Reading a minibinder interface with an AcrR-family regulator

The binder covers a mostly helical surface of an AcrR-family DNA-binding transcriptional regulator from Actinomycetes, where nonpolar side chains lie among charged and polar ones.

Target sequence: MPRVPAGERRQEFVNAAVEVIAAHGIDGATTRRIAEQARAPLATLHYCYDSKEDLFADVFDFVAARFQSVLADSDPHAGLAVTARELLRGVIGCYFESHSFAATTLELFSWAQRQPENRGTGVYERAFDTMRTILRNADQEKQLTAEAIDDIIDVIAALADGFAINWLTRGGQTLADEQLNLVTSVLDSWLAARIGQAAAKRPRSRSRVKAASNRST

Starting minibinder, 69 residues: MEEYYETLRELYRILKKMGNYTQIADYLVKRTYRLIRRAEANPENSAADIAEVEMLLEKIRERIRARAQ

All structures and binding outcomes here are a computer model's predictions about the interface, not measurements. Each trial mutates the binder's parent sequence, meaning the best design so far.

Trial 1. Binder Arg31, on helix 2, touches target Val70, hydrogen-bonds to Ser69 and forms salt bridges with Asp73 and Glu97. Binder Glu62, on helix 3, grazes target Gln173. Is p.Arg31Val with p.Glu62Lys a predicted gain, loss or wash?

Result: A large loss, with no reliable placement of the binder. Removing arginine's polar network is the likely cause, though neither mutation is tested alone.

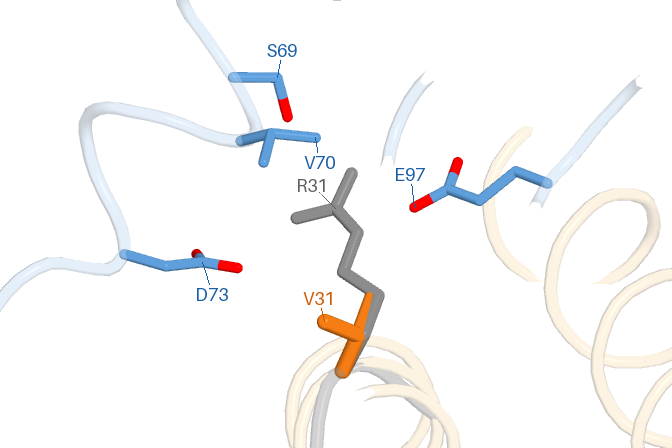
The p.Arg31Val mutation on the parent's pose, old side chain gray and new orange, with target Ser69, Val70, Asp73 and Glu97 in blue. Here and below, any dashes link polar atoms that lie close in one sampled model; the description keeps to bonds found in a majority of the models.

Trial 2. On binder helix 2, Gln23 hydrogen-bonds to target Asn181 and Thr184, and Ile24 nestles against target Phe96, Ala176, Asp177 and Leu180. Binder Met55, on helix 3, skims target Glu97. Do p.Gln23Ala, p.Ile24Phe and p.Met55His make predicted binding tighter or looser?

Result: Much looser, with no dependable pose. Lost hydrogen bonds and crowding by the phenyl ring may both contribute.

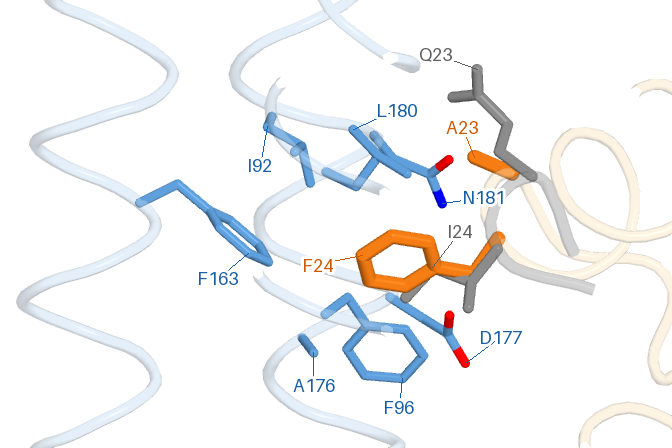
The p.Ile24Phe and p.Gln23Ala mutations near target Phe96, Leu180 and Asn181.

Trial 3. Binder Arg63, on helix 3, touches target Gln173 and pairs with Asp177. Does predicted binding rise after p.Arg63Tyr?

Result: Yes, it rises, and the mutation is carried forward. Tyrosine rests against target Phe96, Gln173 and Asp177 and hydrogen-bonds to the last. Its ring probably adds nonpolar contact while preserving a polar link.

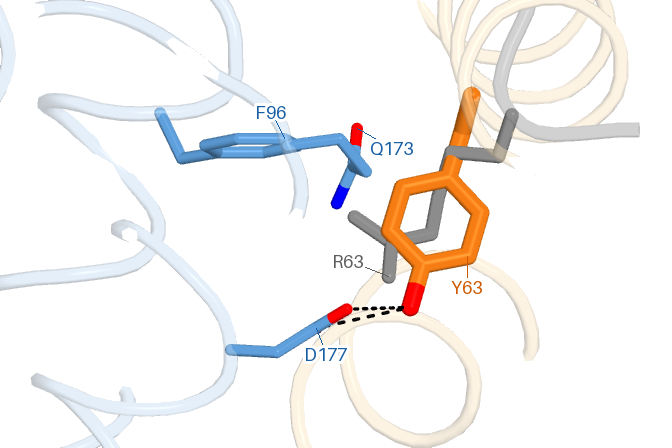
The p.Arg63Tyr mutation with target Phe96, Gln173 and Asp177.

Trial 4. Binder Met55 now lies against target Glu97 and Ser98. Binder Lys59 touches target Phe96 and Glu97 and hydrogen-bonds to the Phe96 backbone. With p.Met55Gln and p.Lys59Phe, is binding predicted to drop?

Result: Yes, sharply. Binder Gln55 finds no lasting partner, while Phe59 still touches target Phe96 but cannot supply the hydrogen bond. Either loss could matter.

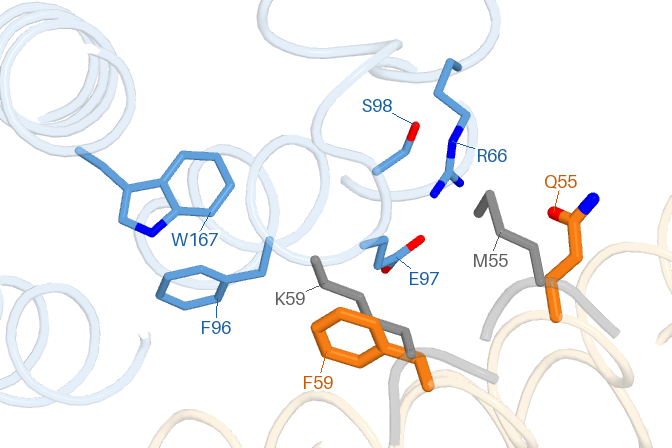
The p.Lys59Phe and p.Met55Gln mutations near target Phe96, Glu97 and Ser98.

Trial 5. On binder helix 2, Asp26 pairs with target Arg89, and Tyr27 covers target Gly93 and hydrogen-bonds to Glu97. What is the predicted verdict on p.Asp26Glu with p.Tyr27Phe?

Result: Detrimental. The salt bridge survives and the ring meets target Val70 and Gly93, so the missing hydroxyl is the likelier, though unproven, cause.

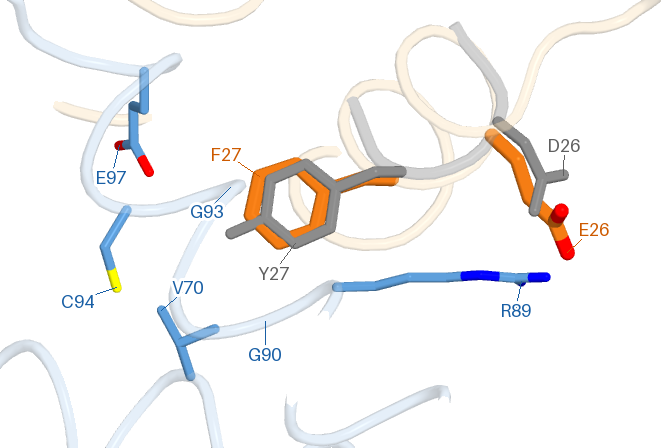
The p.Tyr27Phe and p.Asp26Glu mutations near target Val70, Arg89, Gly93 and Glu97.

Trial 6. Binder Thr22, in a loop, rests on target Asp177, and binder Met55 on target Glu97 and Ser98. Is p.Thr22His with p.Met55Lys a predicted gain, loss or wash?

Result: A large loss. Histidine only brushes Asp177, lysine makes no stable contact, and hydrogen bonds to target Ser69 and Thr184 disappear elsewhere. A positive charge apparently does not replace methionine's packing, although histidine may share the blame.

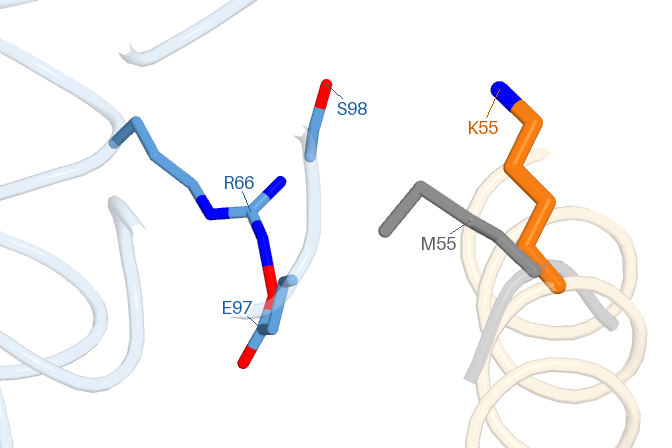
The p.Met55Lys mutation with target Arg66, Glu97 and Ser98.

Trial 7. Binder Ile24 touches target Phe96, Ala176 and Asp177, while binder Arg34, further along helix 2, pairs with target Asp73. Is the variant with p.Ile24Met and p.Arg34Asn predicted to be a tighter or looser binder?

Result: Tighter, and both mutations are kept. Methionine contacts target Phe96, Ala176 and Leu180, and asparagine touches Asp73 without a salt bridge. A flexible, unbranched chain may fit the nonpolar patch better, but the two effects cannot be separated.

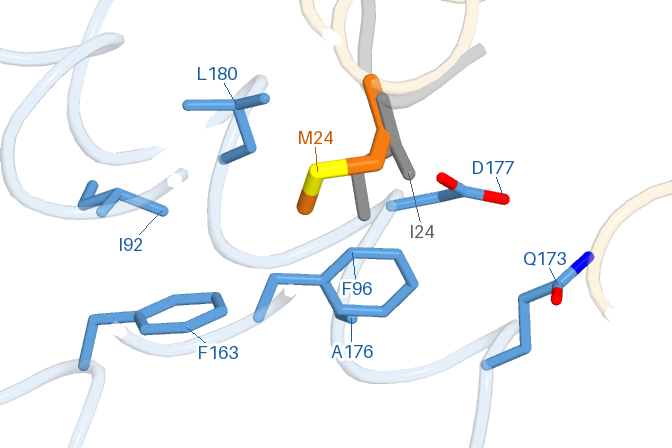
The p.Ile24Met mutation near target Phe96, Ala176, Asp177 and Leu180.

Trial 8. Binder Thr22 now only grazes target Asp177. Does predicted binding rise after p.Thr22Lys?

Result: No, it falls. Lysine lies against Asp177 and binder Arg67 pairs with that acid, but binder Tyr63 loses its hold on target Gln173, which may outweigh both additions.

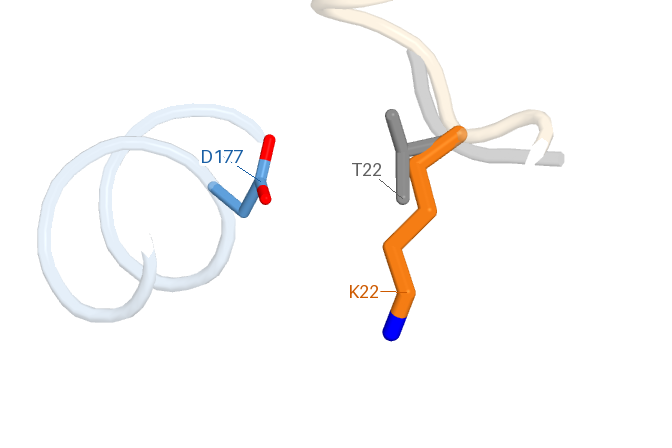
The p.Thr22Lys mutation with target Asp177.

Trial 9. Binder Arg38, on helix 2, hydrogen-bonds to target Ser69. With p.Arg38Leu, is binding predicted to drop?

Result: Yes, it drops. Leucine makes no lasting contact, and binder Glu52 loses its salt bridge to target Arg66. Arginine's reach and polar tip appear useful here.

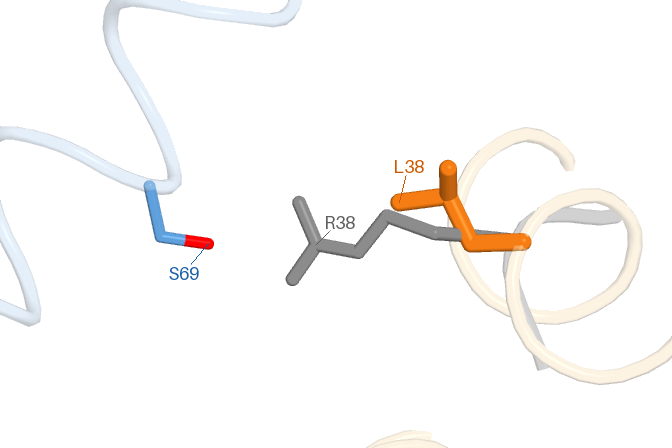
The p.Arg38Leu mutation with target Ser69.

Trial 10. Binder Glu10, on helix 1, has no regular partner on the target. What is the predicted verdict on p.Glu10Arg?

Result: Neutral, so the parent sequence stays. Arginine has no partner either, which probably explains why reversing the charge is tolerated.

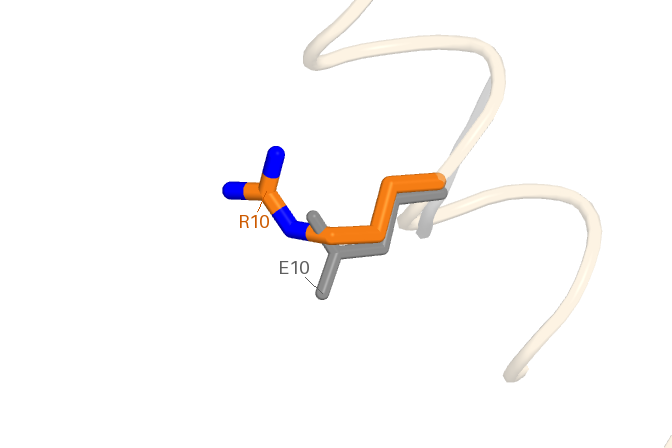
The p.Glu10Arg mutation, with no target residue close enough to draw.

Trial 11. Binder Arg31 engages target Ser69, Val70 and Asp73, and binder Arg38 also bonds to Ser69. Binder Glu52, on helix 3, pairs with target Arg66. Are p.Arg31Tyr, p.Arg38Val and p.Glu52Asp together a predicted gain, loss or wash?

Result: A large loss, leaving the binder's position uncertain. Removing both arginines plausibly dismantles the network around target Ser69.

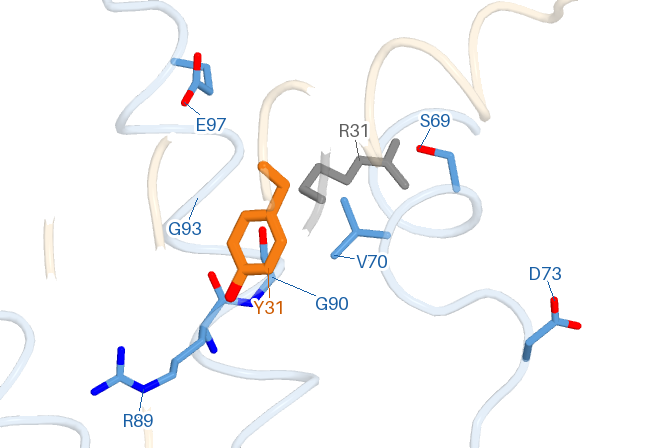
The p.Arg31Tyr mutation near target Ser69, Val70, Asp73 and Glu97.

Trial 12. Binder Leu28, on helix 2, leans on target Phe96. Does p.Leu28Phe make predicted binding tighter or looser?

Result: Looser. The ring still meets Phe96, but binder Lys59 loses its packing there, and binder Tyr63 and Ala66 lose contacts with target Gln173. The added bulk may displace helix 3.

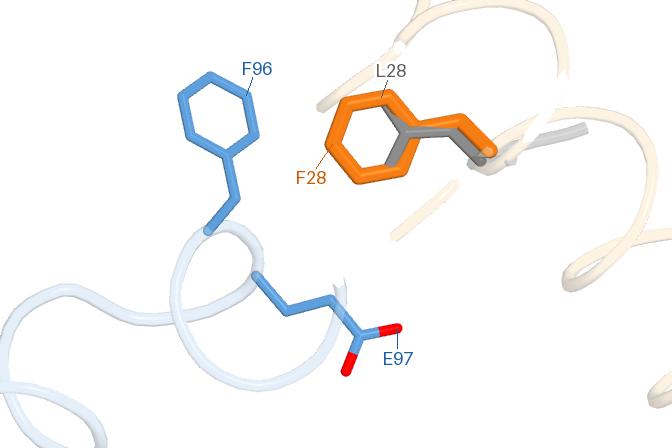
The p.Leu28Phe mutation with target Phe96 and Glu97.

Trial 13. Binder Leu28 and Lys59 both touch target Phe96, while binder Arg31 holds target Ser69 and Asp73. Does predicted binding rise after p.Leu28Ser, p.Arg31Asn and p.Lys59Glu?

Result: No, it falls steeply, and no trustworthy pose emerges. Shorter side chains and a new acid near target Glu97 could all contribute.

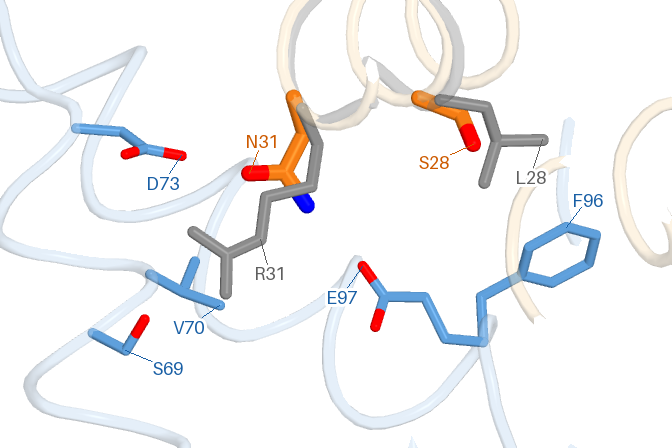
The p.Arg31Asn and p.Leu28Ser mutations on the parent's pose, near target Ser69, Asp73 and Phe96.

Trial 14. Binder Met24 contacts target Phe96, Ala176 and Leu180. Binder Glu52 pairs with target Arg66 but sits near the like-charged target Glu97. With p.Met24Leu and p.Glu52Met, is binding predicted to drop?

Result: No, it stays about level, and the parent sequence is unchanged. Leucine covers the same patch plus target Asp177, Met52 rests on target Arg66, and binder Arg31 gains a salt bridge to Glu97. The mutations may each be neutral or may cancel.

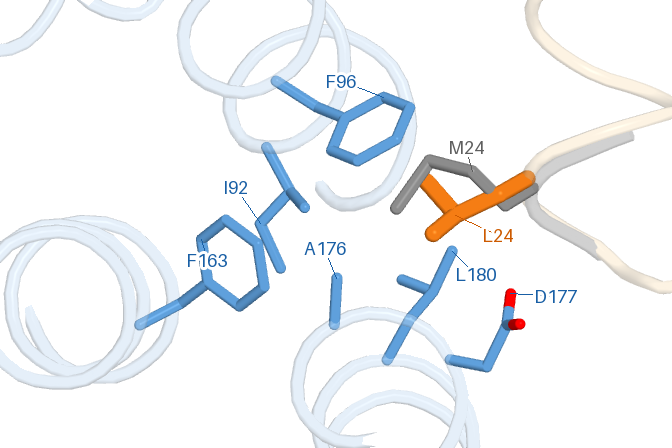
The p.Met24Leu mutation near target Phe96, Ala176, Asp177 and Leu180.

Trial 15. On binder helix 3, Leu56 lies against target Glu97 and Glu62 skims target Gln173. What is the predicted verdict on p.Leu56Glu with p.Glu62Arg?

Result: Strongly detrimental. Binder Glu56 pairs with target Arg66 but sits close to Glu97, which binder Arg62 only brushes. Binder Lys59 loses its hydrogen bond to target Phe96. Repulsion between the acids is a plausible cause.

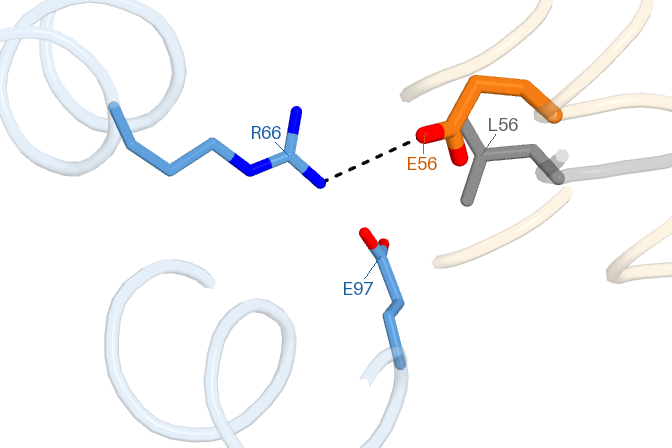
The p.Leu56Glu mutation with target Arg66 and Glu97.

Trial 16. On binder helix 3, Asp49 has no stable target contact, Glu52 lies by target Arg66 and Glu97, and Arg67 grazes target Gln173. Are p.Asp49Glu, p.Glu52Met and p.Arg67Gly a predicted gain, loss or wash?

Result: A gain, and all three are kept. Met52 rests on target Arg66, while Glu49 and Gly67 add no contacts. Binder Arg31 pairs with target Glu97, and binder Tyr27 reaches target Val70. Relieving repulsion may help, but p.Glu52Met also appears in the neutral trial 14, so it cannot take sole credit.

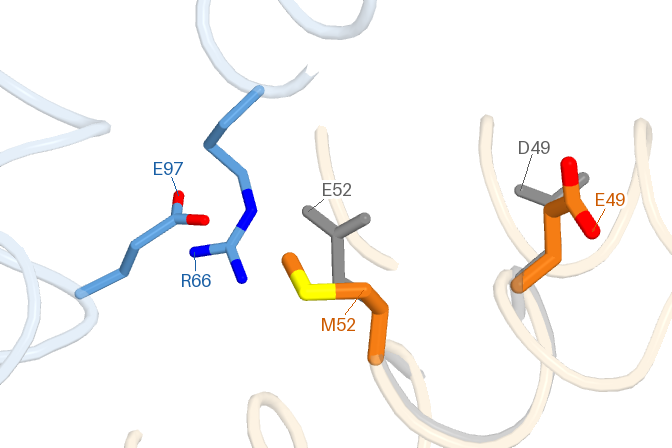
The p.Glu52Met and p.Asp49Glu mutations with target Arg66 and Glu97.

The best design carries p.Ile24Met, p.Arg34Asn, p.Asp49Glu, p.Glu52Met, p.Arg63Tyr and p.Arg67Gly, and is predicted to bind far better than the start.

Final sequence: MEEYYETLRELYRILKKMGNYTQMADYLVKRTYNLIRRAEANPENSAAEIAMVEMLLEKIREYIRAGAQ

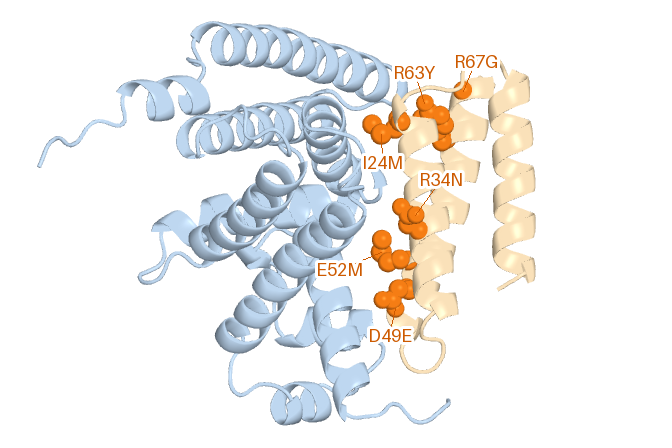
The final complex, target pale blue and binder pale orange, with side chains that differ from the start as orange spheres.

The predictions favor a binder whose helices 2 and 3 surround target Phe96, with methionine or perhaps leucine at position 24, leucine at 28, lysine at 59 and tyrosine at 63, the only improvement shown in isolation. Around these, they favor keeping the binder's polar links: Gln23 to target Asn181 and Thr184, an acid at 26 to target Arg89, Tyr27 to target Glu97, and Arg31 and Arg38 to target Ser69 and Asp73. Near target Arg66 and Glu97, they favor nonpolar side chains at binder positions 52, 55 and 56.

They disfavor a bulky ring at binder position 28, lysine at 22 and leucine at 38. On the less direct evidence of combined mutations, they also disfavor replacing binder Arg31 or Lys59, or placing an acid beside target Glu97.